The target is ribosome-binding factor A from Thermoprotei, possibly a single domain of it. Its site combines a helical face of charged and hydrophobic residues with a neighboring strand and loops. The binder is a nanobody, numbered sequentially along its chain.

Target sequence: MIEKDRERLLRKALEEFRDEVLKIKGVVSVIIPDEEFYESNVLVILSKIDREILERIMKIKFLIEDRYKEEIMISPYIALEGEDIVSKIEETSRGGYKRS

Starting nanobody: QVQLVESGGGSVQPGGSLRLSCVVSGYIDSILFVGWFRQVPGKGLEWVSGIFWESGSTYYADSVKGRFTISQDNAKNTVYLQMNSLKPEDTAMYYCAAFVLSSGGRIFPGYWGKGTQVTVSS

Here is the predicted structure of the unmutated complex.
């Protein structure tokens, strides 16, 4: 696979991930930054840390990666509202989505 | 820290069965998810199956649904992958991995075993 095609597939997969994860109650926003950070390529912002929410996020990640035949990797970073990482990534990102 | 040790790999003919084991040790209370992954030389890593540590919920890649079963024995801190109806395309190095939520919010890349080889050939 040509690297340019893989980057396009990754963006599409990350957007699908964001759209599905935003449906989960307790997810505040999902930001796809321009560059990776802390070995992650998508930031998921929660109102609280809850194992059921984390389980659903992980399920969505693996099922999407399977559909893309493991040609892309979705590596979420989990943060709470108000953590410094959220402000830092929002300042450097153009692709984030927020609930409401 | 979390350590994982796989075992149970080997050679079988198509249609055969193997059971892989993954013994998990260390700081196991923080584990969210344990998964099986596989890699064919020259190709990327492929997720095969996973089990959520506390809920016991299981998930499978489409390519293995109906043939593979993941399970856990919490008394032994062991995750199993029962592989039935094996095909040549299941030939790979199989790894187990544990994913924890770290204090920094990171889940990946996780903690990985060294792998066990599965070979399916006539």
């Amino acid at each position: 696979m040509i690297e340019k095609d893989r980057e396009r597939l990754l963006r599409k997969a990350l957007e699908e991930f964001r759209d599905e994860v935003l449906k989960i109650k307790g997810v505040v926003s999902v930001i796809i930054p321009d560059e990776e950070f802390y070995e992650s390529n998508v930031l998921v912002i929660l109102s609280k840390i809850d194992r059921e929410i984390l389980e659903r996020i992980m399920k969505i990640k693996f099922l999407i990666e399977d559909r893309y035949k493991e040609e892309i990797m979705i590596s979420p970073y989990i943060a709470l509202e108000g953590e410094d990482i959220v402000s830092k990534i929002e300042e450097t990102s153009r692709g984030g989505y927020k609930r409401s | 820290q979390v350590q994982l040790v796989e075992s149970g790999g080997g050679s079988v003919q198509p249609g055969g069965s193997l059971r892989l084991s993954c013994v998990v040790s260390g700081y196991i209370d923080s584990i969210l998810f344990v998964g099986w992954f596989r890699q064919v030389p020259g190709k990327g890593l492929e997720w095969v199956s996973g089990i959520f540590w506390e809920s016991g919920s299981t998930y499978y890649a489409d390519s293995v649904k109906g043939r593979f079963t993941i399970s856990q024995d919490n008394a032994k801190n062991t995750v199993y992958l029962q592989m039935n109806s094996l095909k040549p395309e299941d030939t790979a190095m199989y790894y187990c991995a544990a994913f924890v939520l770290s204090s920094g919010g990171r889940i990946f890349p996780g903690y990985w075993g060294k792998g066990t080889q599965v070979t399916v050939s006539s």

Every structure and outcome here is a model's prediction, untested by experiment. Each variant carries replacements in the nanobody and is compared with the parent, the best design so far.

## Variant 1

Problem: For predicted binding, is Leu32 to Gln (CDR1) with Tyr59 to Trp (CDR2) an upgrade or a downgrade?

Solution: A large downgrade. In the parent, Leu32 grazes target Arg51 and Leu54, and Tyr59 rests against target Lys59. The variant cannot be placed reliably, so added polarity and added bulk both remain suspects.

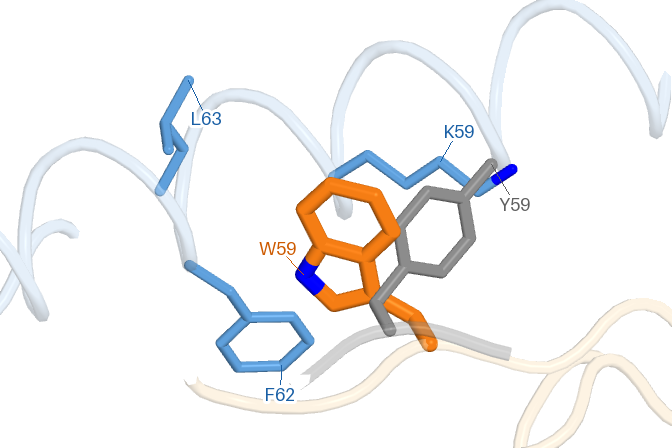
Tyr59 to Trp by target Lys59, Phe62 and Leu63, with the old side chain gray, the new orange and the target blue. In every panel, a dashed line is a polar contact in that particular model; the text counts only contacts that most of the models share.

## Variant 2

Problem: Would Ser57 to Phe (CDR2) with Gly105 to Ser (CDR3) be a step backward?

Solution: Yes, predicted binding worsens sharply. Ser57 brushes target Glu55, while Gly105 hydrogen-bonds to target Ile78, backbone to backbone. No dependable pose emerges, but either larger side chain might crowd the interface.

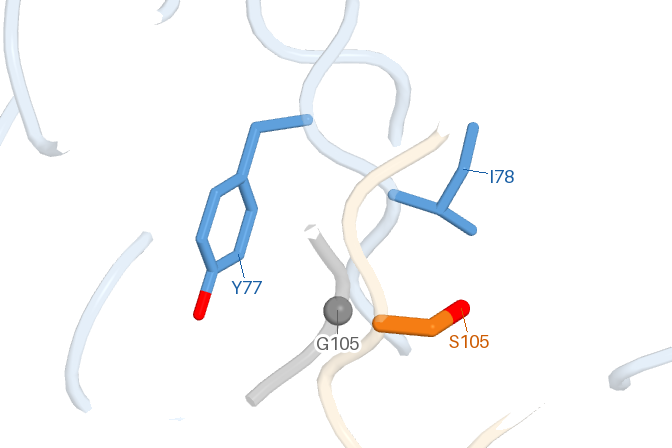
Gly105 to Ser beside target Tyr77 and Ile78.

## Variant 3

Problem: Rank Ser55 to Lys and Tyr59 to Asp (CDR2), plus Ile107 to Lys (CDR3), against the parent: which is predicted to bind more strongly?

Solution: The parent, by far. Its Ser55 hydrogen-bonds to target Glu55, Tyr59 meets target Lys59, and Ile107 nestles against target Met58 and Ile78. The variant's placement is uncertain; burying lysine on that hydrophobic patch is one plausible cost.

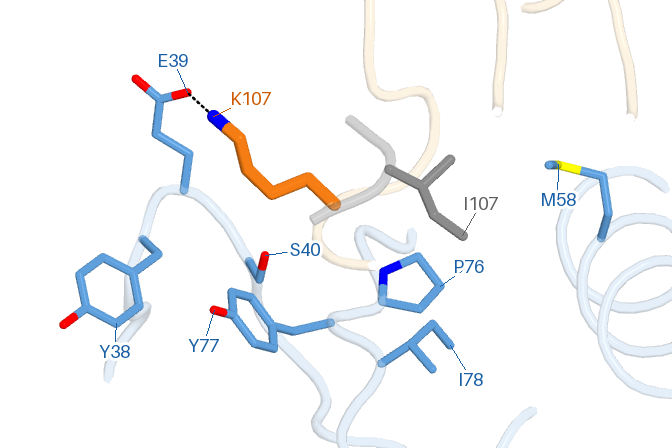
Ile107 to Lys near target Met58, Pro76 and Ile78.

## Variant 4

Problem: Phe52 to Gln (CDR2) with Phe108 to Asp (CDR3): good idea or bad idea for binding?

Solution: Bad idea; predicted binding drops. Phe52 lies against target Glu55 and Met58, while Phe108 has no consistent target contact. Losing either ring could matter, but the variant gives no trustworthy pose to check.

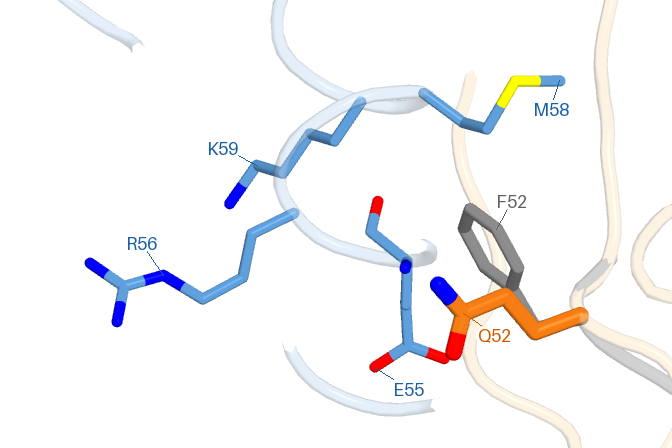
Phe52 to Gln, laid onto the parent's pose, near target Glu55, Met58 and Lys59.

## Variant 5

Problem: Is Tyr59 to Pro (CDR2) with Phe99 to Pro (CDR3) worth pursuing?

Solution: Not for predicted binding, which is about unchanged. Pro59 keeps the contact with target Lys59, but Pro99 gives up Phe99's contact with target Met58. Binder Glu54 loses its salt bridge to target Arg51, while new backbone hydrogen bonds reach target Glu55, perhaps compensating. The starting design remains the parent.

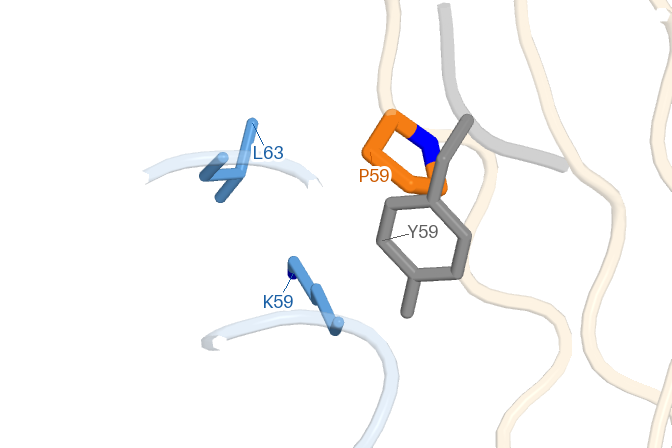
Tyr59 to Pro beside target Lys59 and Leu63.

## Variant 6

Problem: For predicted binding, is Leu32 to Pro (CDR1), with Phe52 to Pro and Tyr59 to His (CDR2), an upgrade or a downgrade?

Solution: A steep downgrade, with no credible pose. The parent's Leu32 skims target Arg51 and Leu54, Phe52 covers target Glu55 and Met58, and Tyr59 meets target Lys59. The prolines may distort the loops as well as removing surface.

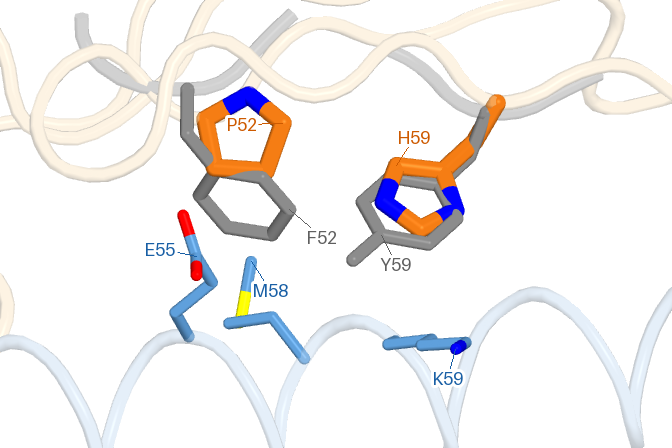
Tyr59 to His and Phe52 to Pro, laid onto the parent's pose, near target Glu55, Met58 and Lys59.

## Variant 7

Problem: Would Phe52 to Ile (CDR2) with Ile107 to Gly (CDR3) be a step backward?

Solution: Yes, a long one for predicted binding. Both original side chains press on target Met58, and Ile107 also reaches target Ile78. The variant's pose is unresolved, but shrinking both probably uncovers this hydrophobic patch.

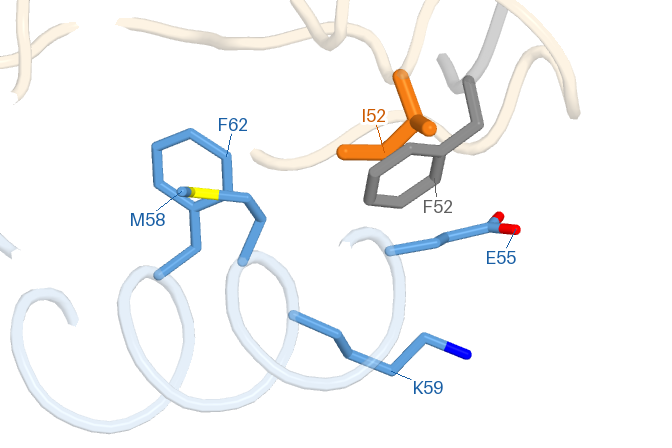
Phe52 to Ile near target Glu55, Met58, Lys59 and Phe62.

## Variant 8

Problem: Rank Phe99 to Ile with Ile107 to Met (both CDR3) against the parent: which is predicted to bind more strongly?

Solution: The variant appears far stronger and becomes the parent. Ile99 preserves the contact with target Met58. Met107 keeps target Met58 and Ile78, adds Leu54 and Pro76, and hydrogen-bonds backbone to backbone with Pro76. Flexible methionine may fit between helix and strand better than branched isoleucine, though neither replacement is tested alone. Some framework contacts with target Phe62 and Asp66 disappear.

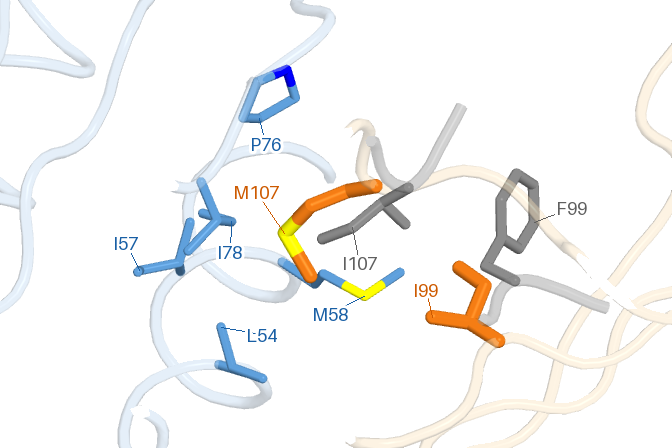
Ile107 to Met and Phe99 to Ile by target Leu54, Met58, Pro76 and Ile78.

## Variant 9

Problem: Ile31 to Val (CDR1) with Gly104 to Tyr (CDR3): good idea or bad idea for binding?

Solution: Bad idea; predicted affinity falls steeply. Val31 retains the backbone hydrogen bond to target Arg51, and Tyr104 settles against target Ile49 and Ile78, which glycine only grazes. These contacts do not explain the loss.

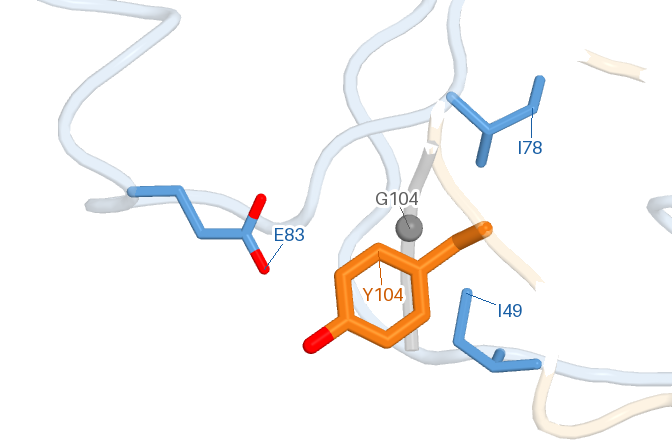
Gly104 to Tyr near target Ile49, Ile78 and Glu83.

## Variant 10

Problem: Is Asp29 to Asn and Ile31 to Val (CDR1), plus Tyr59 to Leu (CDR2), worth pursuing?

Solution: Yes, it is predicted to bind better and becomes the parent. Positions 29 and 31 lose their backbone hydrogen bonds to target Arg51. However, Leu59 keeps tyrosine's contacts with target Lys59 and Phe62 and adds Leu63, while binder Leu32 gains target Arg51 and Met58. Better hydrophobic packing may outweigh the lost bonds.

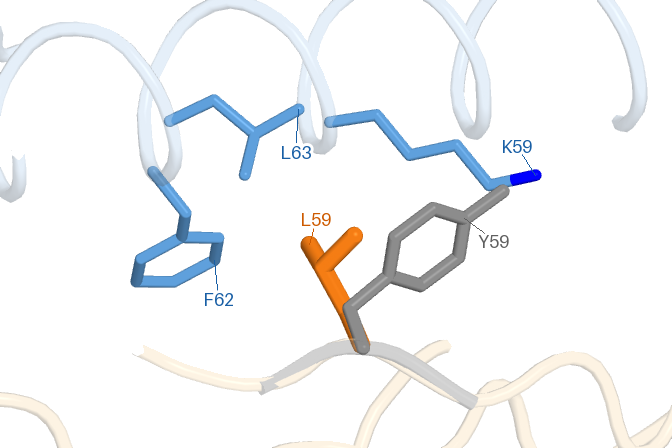
Tyr59 to Leu by target Lys59, Phe62 and Leu63, with the old binder laid onto the new pose.

## Variant 11

Problem: For predicted binding, is Phe33 to Gly (CDR1) with Gly104 to Tyr (CDR3) an upgrade or a downgrade?

Solution: An upgrade, and the new parent. Gly33 surrenders the ring's contacts with target Met58 and Phe62, but binder Phe52 now reaches Phe62. Tyr104 lies against target Tyr38 and Tyr77, with a backbone hydrogen bond to Tyr77. In variant 9 it faces target Ile49 and Ile78 instead, so its value seems to depend on the accompanying residues.

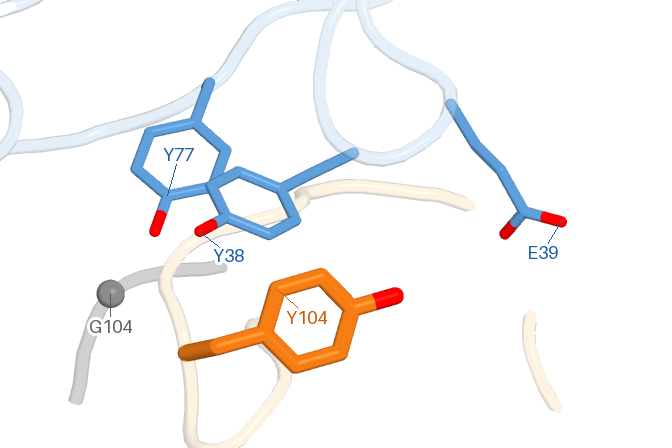
Gly104 to Tyr by target Tyr38, Glu39 and Tyr77, with the old binder laid onto the new pose.

## Variant 12

Problem: Would Phe52 to Pro and Glu54 to Arg (CDR2), plus Arg106 to Asp (CDR3), be a step backward?

Solution: Yes, predicted binding worsens greatly, and the pose is indeterminate. In the parent, Phe52 spans target Glu55, Met58, Lys59 and Phe62, Glu54 adjoins target Arg51, and Arg106 forms a salt bridge with target Glu39. Both charge reversals could bring like charges together.

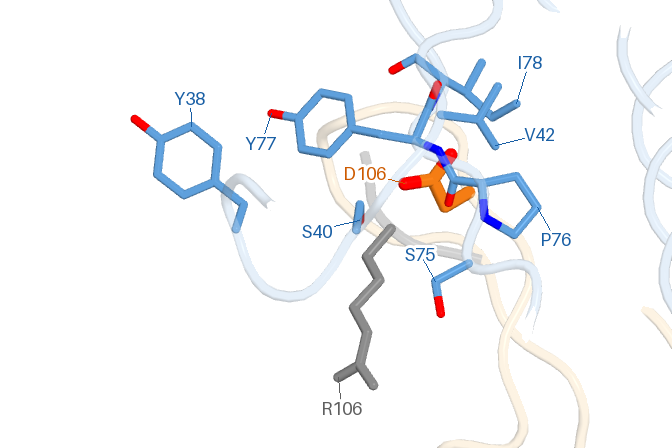
Arg106 to Asp, laid onto the parent's pose, near target Tyr38, Ser40 and Tyr77.

## Variant 13

Problem: Rank Ile99 to Phe with Arg106 to Glu (both CDR3) against the parent: which is predicted to bind more strongly?

Solution: The parent, by a wide margin. Phe99 touches target Met58 and Phe62, as isoleucine does, but Glu106 loses the salt bridge and only skims target Glu39 and its surroundings. The pose shifts, and binder Phe52 leaves target Phe62. Charge repulsion is a likely contributor.

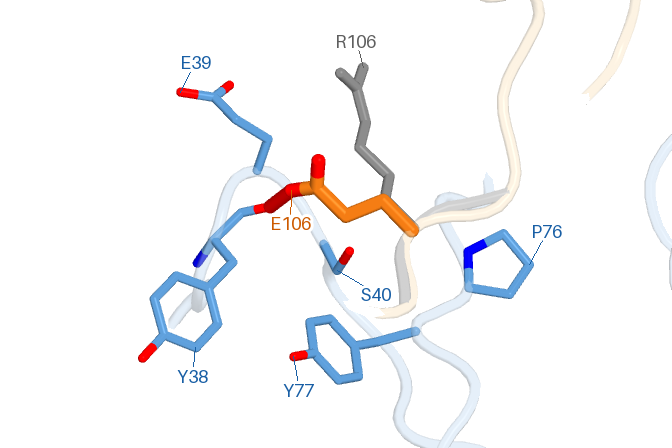
Arg106 to Glu near target Tyr38, Glu39 and Ser40.

## Variant 14

Problem: Leu101 to Phe with Pro109 to Ile (both CDR3): good idea or bad idea for binding?

Solution: Neither, really; predicted binding holds steady, and the parent stays. Phe101 keeps target Ile78 and adds Ile49 and Leu54, while Ile109 firms up proline's faint contact with target Phe62. Binder Tyr104 no longer lies against target Tyr38 and Tyr77, which may cancel the gains.

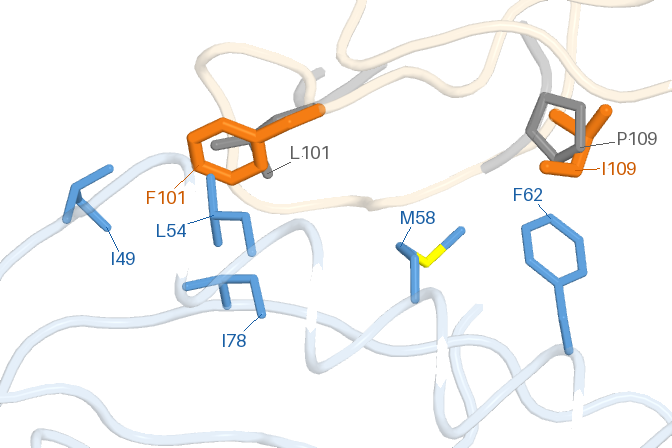
Leu101 to Phe and Pro109 to Ile near target Ile49, Leu54, Phe62 and Ile78.

## Variant 15

Problem: Is Leu32 to Ala (CDR1) with Leu101 to Ile (CDR3) worth pursuing?

Solution: No, it is predicted to bind much worse. Leu32 leans on target Arg51 and Leu54, and Leu101 on target Ile78. Alanine's short reach or isoleucine's different branching could loosen this packing, but no reliable pose shows which.

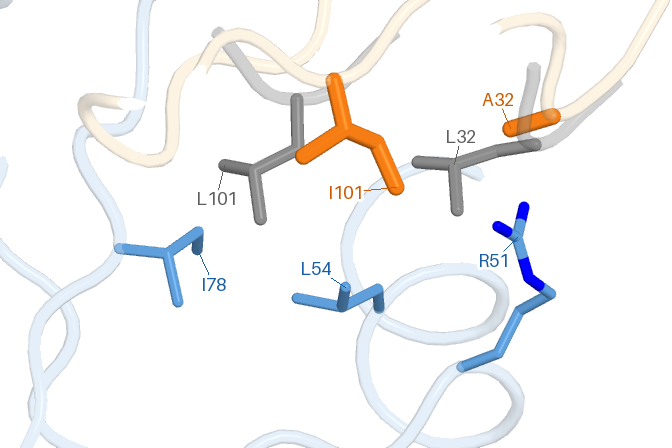
Leu32 to Ala and Leu101 to Ile near target Arg51, Leu54 and Ile78.

## Variant 16

Problem: For predicted binding, is Phe52 to Leu (CDR2) with Arg106 to Met (CDR3) an upgrade or a downgrade?

Solution: A severe downgrade, with no convincing placement. Leucine may not match the ring's broad coverage of the target helix, and uncharged methionine cannot reproduce the salt bridge to target Glu39.

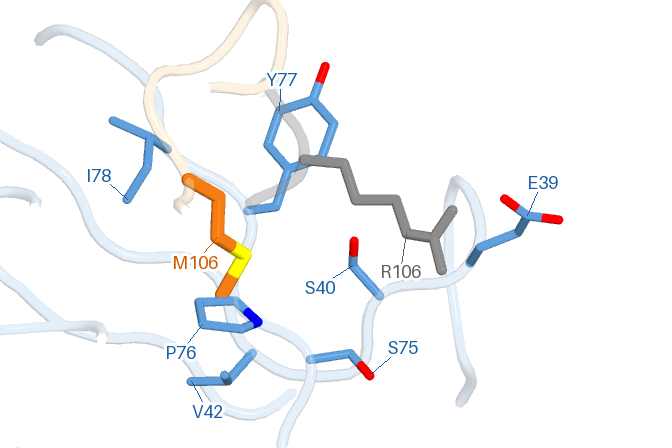
Arg106 to Met, laid onto the parent's pose, near target Glu39, Ser40 and Tyr77.

## Variant 17

Problem: Would Arg106 to Leu with Phe108 to Leu (both CDR3) be a step backward?

Solution: Yes, predicted binding is far weaker. Position 108 grazes target Met58 either way, but Leu106 loses the salt bridge to target Glu39, and binder Tyr104 slips off target Tyr38. As leucine carries no repelling charge, the missing attraction may itself be costly.

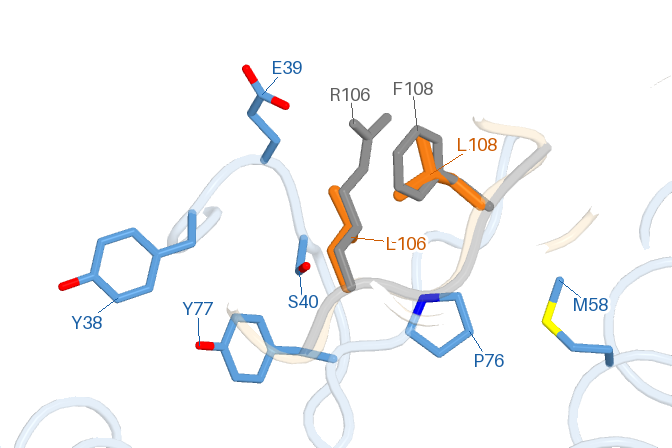
Arg106 to Leu and Phe108 to Leu near target Tyr38, Glu39 and Met58.

## What the target wants

The best design is variant 11, which also carries the replacements from variants 8 and 10. It has a confidently modelled interface and is predicted to bind far better than the start.

Final nanobody: QVQLVESGGGSVQPGGSLRLSCVVSGYINSVLGVGWFRQVPGKGLEWVSGIFWESGSTLYADSVKGRFTISQDNAKNTVYLQMNSLKPEDTAMYYCAAIVLSSYGRMFPGYWGKGTQVTVSS

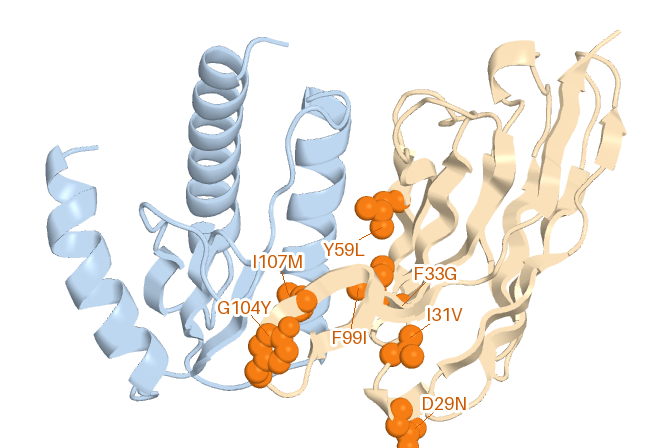
The final complex, with the target pale blue, the binder pale orange and changed side chains as orange spheres.

The predictions favor hydrophobic cover for the target's Leu54, Met58, Phe62, Leu63 and Ile78. On the binder, that means flexible Met107 between helix and strand, aromatic Phe52 across the helix, aliphatic Leu32, Leu59 and Ile99, and a hydrophobic residue at 101, supported by framework Phe37 and Trp47.

Around this core, they favor a positive Arg106 facing target Glu39, small polar Ser55 and Ser57 for target Glu55 and Lys59, and backbone pairing of Gly105 and Met107 with the target strand. Tyr104 is favored in the design where it accompanies Gly33 and meets target Tyr38 and Tyr77.

The predictions argue against replacing Phe52, Leu32 or Arg106, and against lysine or glycine at 107, although each such change comes with others that may share the blame. Extra contacts alone do not guarantee stronger predicted binding.